# Case Study: A Helical Minibinder for an Mth938-like Domain-Containing Protein

The target is an Mth938-like domain-containing protein from Hyphomicrobiales.

Target sequence: MSHRGSILATPSGVRKWPVTSFAEVTEDSLRPVIDEAGTIDFLLVGTGPDIAFFPPALREALKAAGITVEAMATGAAARTYNVLVAEERRVAAALIAVD

Starting binder sequence: SEKVRRRTLKKAIKIIKALKIVKKLVEKNKGKLKKKEVTYLRIQIRNLESSAPSVLKEPVKFFPLFKVMFQDLVDNYKNYMAAN

The structures and binding effects described here were all computed, not measured.

Variant 1: The swap was L65F, in the binder's third helix. It was predicted to be strongly deleterious, and the best design so far remained the starting one. Leu65 had packed against target residues Phe42, Leu44, Glu70 and Leu84. With Phe65, the model could not place the binder reliably. A bulkier, aromatic side chain may not have fitted where leucine did.

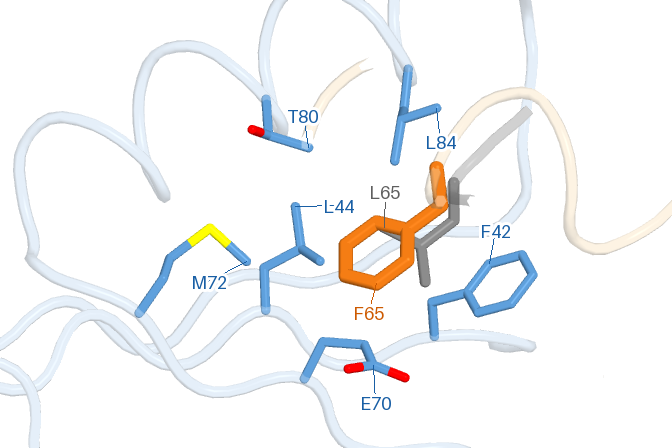
Close-up of L65F, with the old side chain in gray, the new one in orange and target residues Phe42, Leu44, Glu70, Met72, Thr80 and Leu84 in blue. Throughout, dashed lines are the polar contacts of just the one model drawn; some don't hold up in repeat predictions, and the text doesn't count them.

Variant 2: I43L changed a residue in the binder's second helix. The variant was expected to be a much weaker binder and was set aside. Ile43 had packed on the target's Ile51, whereas the Leu43 model gave no dependable placement. Both side chains are greasy and equal in size, so the contacts do not explain so large a loss.

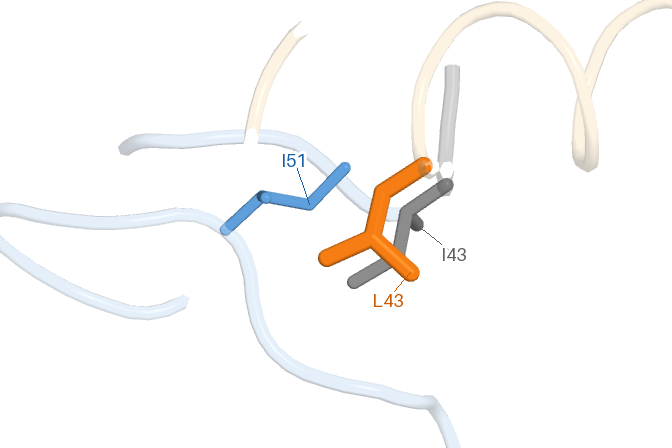
Close-up of I43L, with target residue Ile51 drawn.

Variant 3: D72S, in the third helix, replaced an acidic side chain with a small, neutral one. It was expected to hurt badly, so Asp72 was kept. Asp72 had formed a salt bridge with the target's Arg79; with Ser72, the binder's position became uncertain. Serine has no charge to pair with arginine, which may be part of the reason.

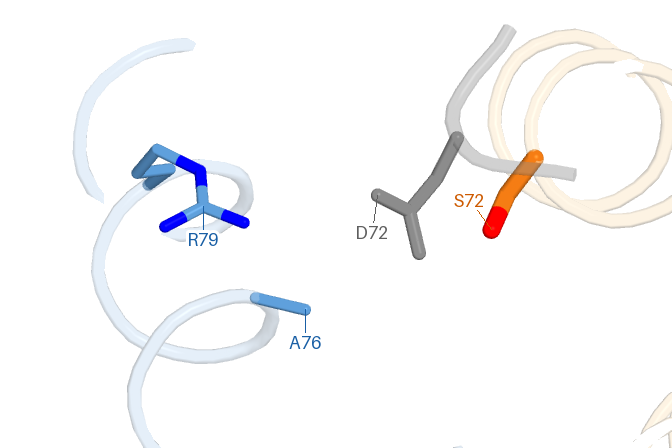
Close-up of D72S, with target residues Ala76 and Arg79 drawn.

Variant 4: S51L put a larger, nonpolar side chain in the second helix. Predicted affinity was higher, and the swap was carried forward. Ser51 had hydrogen-bonded to the target's Glu70. Leu51 gave up that bond and only grazed Thr68 and Glu70, while the binder's Leu65 no longer packed on the target's Leu44. These contacts do not account for the gain.

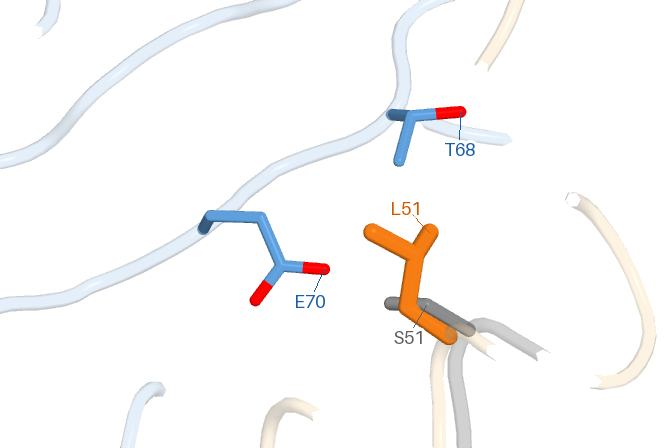
Close-up of S51L, with target residues Thr68 and Glu70 drawn.

Variant 5: Y40Q, also in the second helix, exchanged an aromatic side chain for a smaller polar one. It was predicted to be beneficial and joined S51L in the best design so far. Tyr40 had packed on the target's Asp50, Ile51 and Ala73 and hydrogen-bonded to the backbone of Ala73. Gln40 kept only the packing on Ile51, but the binder's Lys36 now formed a salt bridge with Asp50. That charge pairing may have helped to offset what tyrosine had supplied, though it does not prove why the design improved.

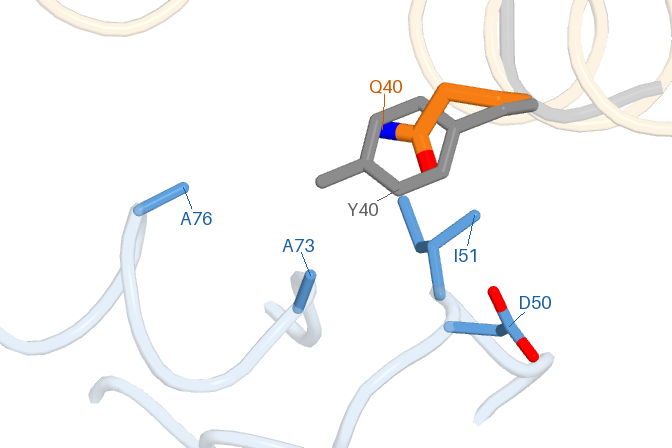
Close-up of Y40Q, with target residues Asp50, Ile51, Ala73 and Ala76 drawn.

Variant 6: F62E placed a negative charge in the third helix. The modelled interaction became much weaker, and Phe62 was retained. The phenylalanine had packed on the target's Phe42 and Thr68; no trustworthy placement was found with Glu62. A charged side chain is a poor substitute for an aromatic one beside Phe42, which probably contributed.

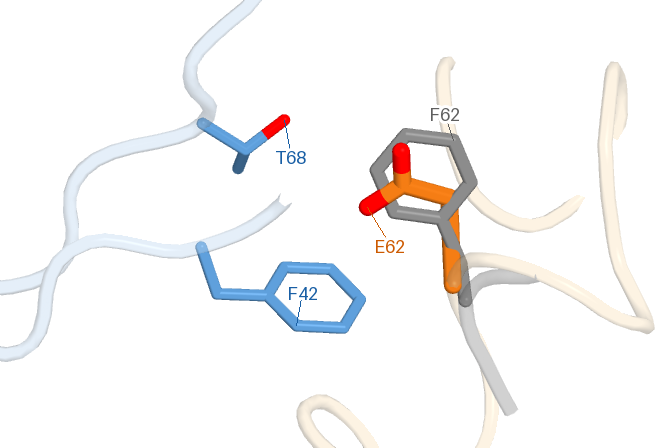
Close-up of F62E, with target residues Phe42 and Thr68 drawn.

Variant 7: F62Y kept the aromatic ring at that position and added a hydroxyl group. It was predicted to be essentially neutral and was not carried forward. Tyr62 packed on the target's Phe42 and Thr68, as Phe62 had, and also hydrogen-bonded to Thr68. The preserved ring contacts fit the unchanged outcome, while the additional bond brought no clear predicted benefit.

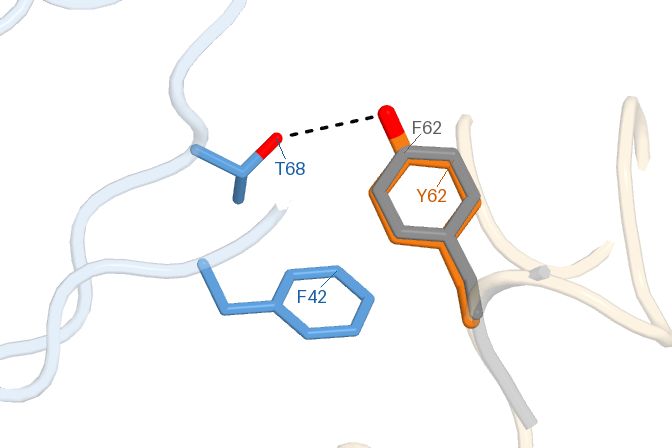
Close-up of F62Y, with target residues Phe42 and Thr68 drawn.

Variant 8: R46I replaced a long, positively charged side chain in the second helix with a shorter, nonpolar one. It was expected to be a weaker binder, and the best design so far kept Arg46. That arginine had packed on the target's Phe53. Ile46 instead came only lightly against Met72 and Thr80, in a model where the whole binder sat differently. The shorter side chain may have been unable to replace arginine's contact with Phe53.

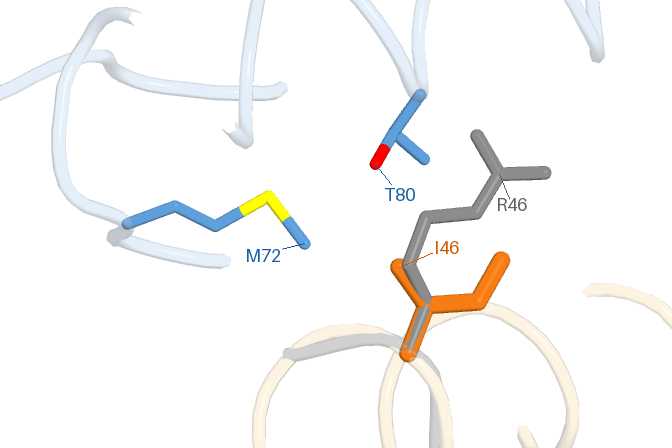
Close-up of R46I, with the old binder laid onto the new pose and target residues Met72 and Thr80 drawn.

Variant 9: Q44K introduced a positive charge in the second helix. Predicted affinity was about the same, so Gln44 stayed. Gln44 had made only slight contact with the target's Ile51, while Lys44 packed on it. Elsewhere, the binder's Lys36 and Gln40 packed on Asp50, and Val60's backbone hydrogen-bonded to Arg89. Against this, Asn47 lost its hydrogen bond to the backbone of Ala71, and Asp72 lost its salt bridge with Arg79. The gains and losses may have roughly cancelled.

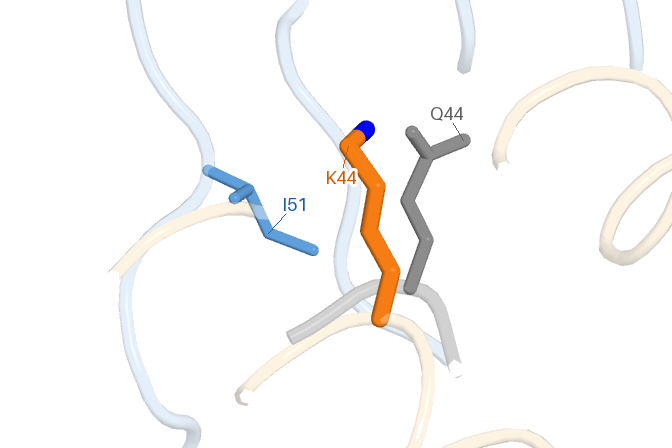
Close-up of Q44K, with target residue Ile51 drawn.

Variant 10: P64Q gave the third helix a longer, polar side chain. It was predicted to be neutral, and Pro64 was kept. The proline had packed on the target's Arg89; Gln64 packed on Leu84 and Glu87 instead. The binder's Gln40 gained packing on Asp50, while Ile43 lost its contact with Phe53. This looks like an exchange of contacts with no clear net advantage.

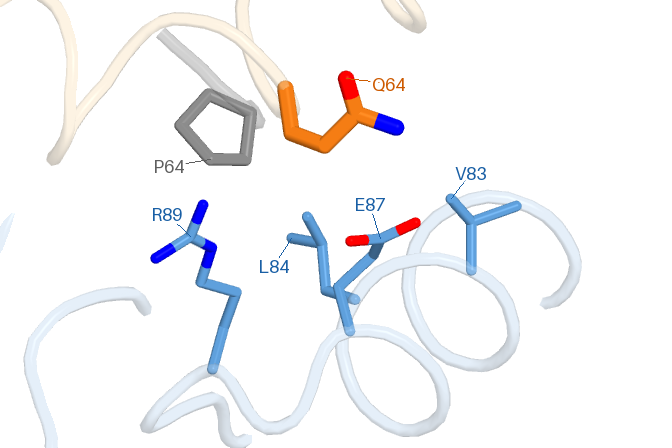
Close-up of P64Q, with target residues Val83, Leu84, Glu87 and Arg89 drawn.

Variant 11: K36E reversed a charge in the second helix. The modelled interaction was about as strong as before, and Lys36 remained in the best design so far. Lys36 had formed a salt bridge with the target's Asp50, whereas Glu36 had no steady contact with the target. The binder's Gln40, however, packed on Asp50 and hydrogen-bonded to the backbone of Ile51, and Val60's backbone hydrogen-bonded to Arg89. These new contacts may have made up for the lost charge pairing.

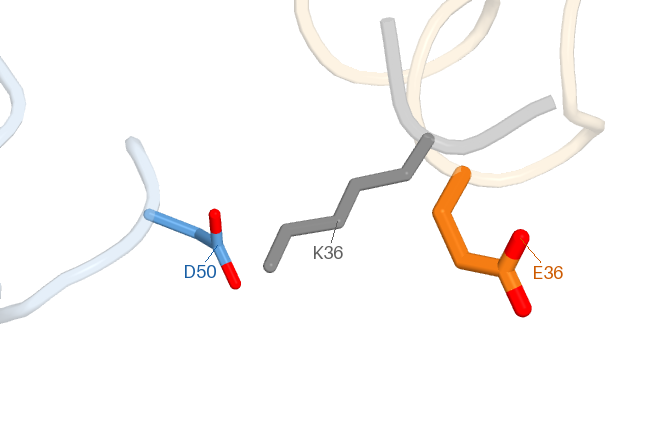
Close-up of K36E, with target residue Asp50 drawn.

Variant 12: P64T tried a small side chain with a hydroxyl group in the third helix. It was expected to help, and it was carried forward alongside S51L and Y40Q. Where Pro64 had packed on the target's Arg89, Thr64 packed on Leu84 and Glu87 and hydrogen-bonded to Glu87. Gln64 had shown the same packing without that bond, so the bond is a plausible source of the gain. Other contacts moved too: the binder's Gln40 gained packing on Asp50, Met69 gained packing on Met72, and Val60's backbone hydrogen-bonded to Arg89, while Ile43, Leu65 and Val68 lost packing on Phe53, Leu84 and Val83, respectively.

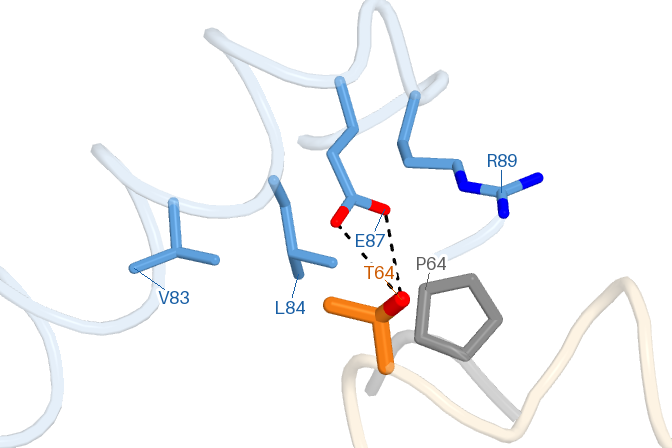
Close-up of P64T, with target residues Val83, Leu84, Glu87 and Arg89 drawn.

Variant 13: L65P put proline within the third helix. It was predicted to be highly deleterious, and Leu65 stayed. Leu65 had packed on the target's Phe42; Pro65 packed on Phe53 in a substantially different pose. Proline tends to disrupt helices, which may have contributed to the shift.

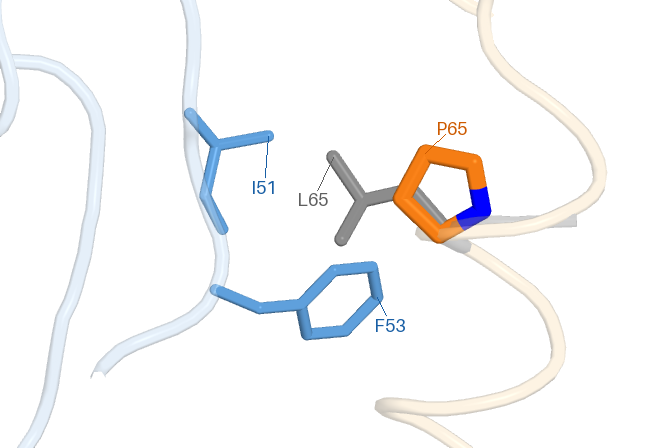
Close-up of L65P, with the old binder laid onto the new pose and target residues Ile51 and Phe53 drawn.

Variant 14: Q40I replaced a polar side chain in the second helix with a nonpolar one. Predicted affinity was lower, so Gln40 was kept. Both side chains packed on the target's Asp50 and Ile51, but only Gln40 hydrogen-bonded to the backbone of Ile51. Isoleucine's side chain cannot form such a bond, a likely reason for the loss.

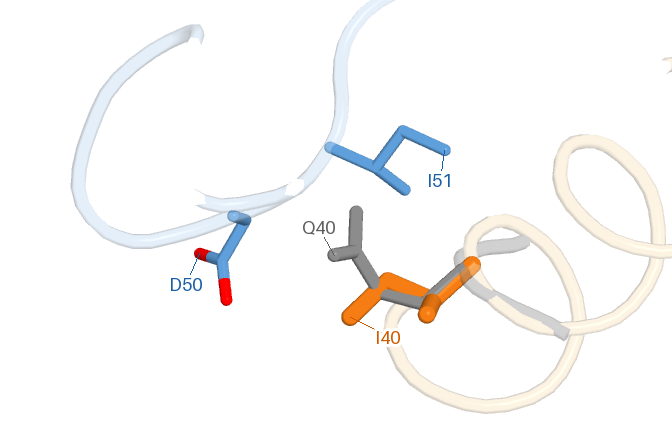
Close-up of Q40I, with target residues Asp50 and Ile51 drawn.

Variant 15: I43F brought an aromatic side chain to the second helix. It was expected to make little difference, and Ile43 was retained. Ile43 had packed on the target's Ile51, and Phe43 packed on both Ile51 and Phe53. The binder's Leu65 also gained packing on Glu70, while Met69 lost its contact with Met72. The added aromatic contact may have been offset by that loss.

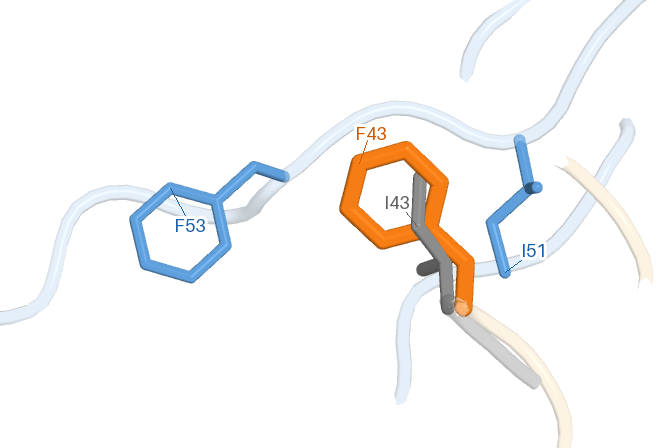
Close-up of I43F, with target residues Ile51 and Phe53 drawn.

Variant 16: M69Y substituted an aromatic side chain in the third helix. It was predicted to be a much weaker binder, leaving Met69 in place. Met69 had packed on the target's Glu70 and Met72. Tyr69 packed on Ile51 and hydrogen-bonded to the backbone of Ala52, but in a different overall pose. The bulkier side chain may not have been accommodated in the original arrangement.

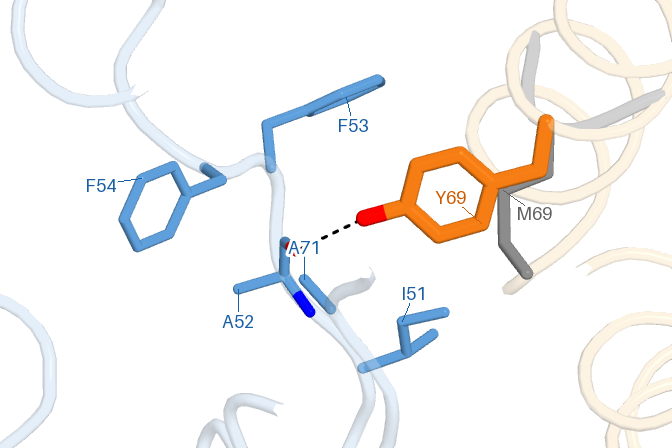
Close-up of M69Y, with the old binder laid onto the new pose and target residues Ile51, Ala52, Phe53, Phe54 and Ala71 drawn.

The overall best design was the one carrying S51L, Y40Q and P64T, and it is predicted to be a far stronger binder than the starting design.

Final binder sequence: SEKVRRRTLKKAIKIIKALKIVKKLVEKNKGKLKKKEVTQLRIQIRNLESLAPSVLKEPVKFFTLFKVMFQDLVDNYKNYMAAN

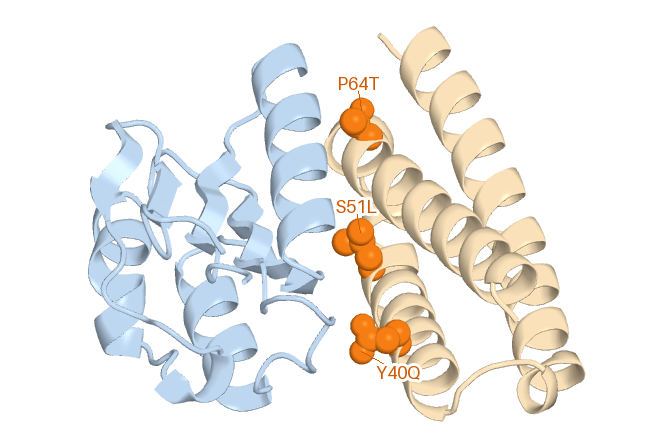
The whole final complex, with the target in pale blue, the binder in pale orange and the side chains that differ from the start as orange spheres.

What this target wants from a binder, according to the predictions, is a third helix with well-matched nonpolar side chains. They favor an aromatic residue at 62, beside the target's Phe42 and Thr68, where tyrosine was tolerated but glutamate was not. They also favor Leu65 over phenylalanine or proline, and Met69 over tyrosine. Thr64 was preferred to proline and glutamine, perhaps because it hydrogen-bonds to Glu87. Asp72 is worth keeping opposite Arg79, although its salt bridge was absent from one variant with unchanged predicted affinity.

On the second helix, the predictions favor Gln40, which can pack near Asp50 and Ile51 and bond to the backbone, over tyrosine or isoleucine. Arg46 suits Phe53 better than isoleucine did, and Leu51 was preferred to serine for reasons the contacts leave unclear. Position 43 follows no simple size rule: phenylalanine was tolerated but leucine was not, though they were tested in different backgrounds. Positions 36 and 44 tolerated a change of charge. The main things to avoid are a negative charge at 62, proline at 65, and added aromatic bulk at 65 or 69.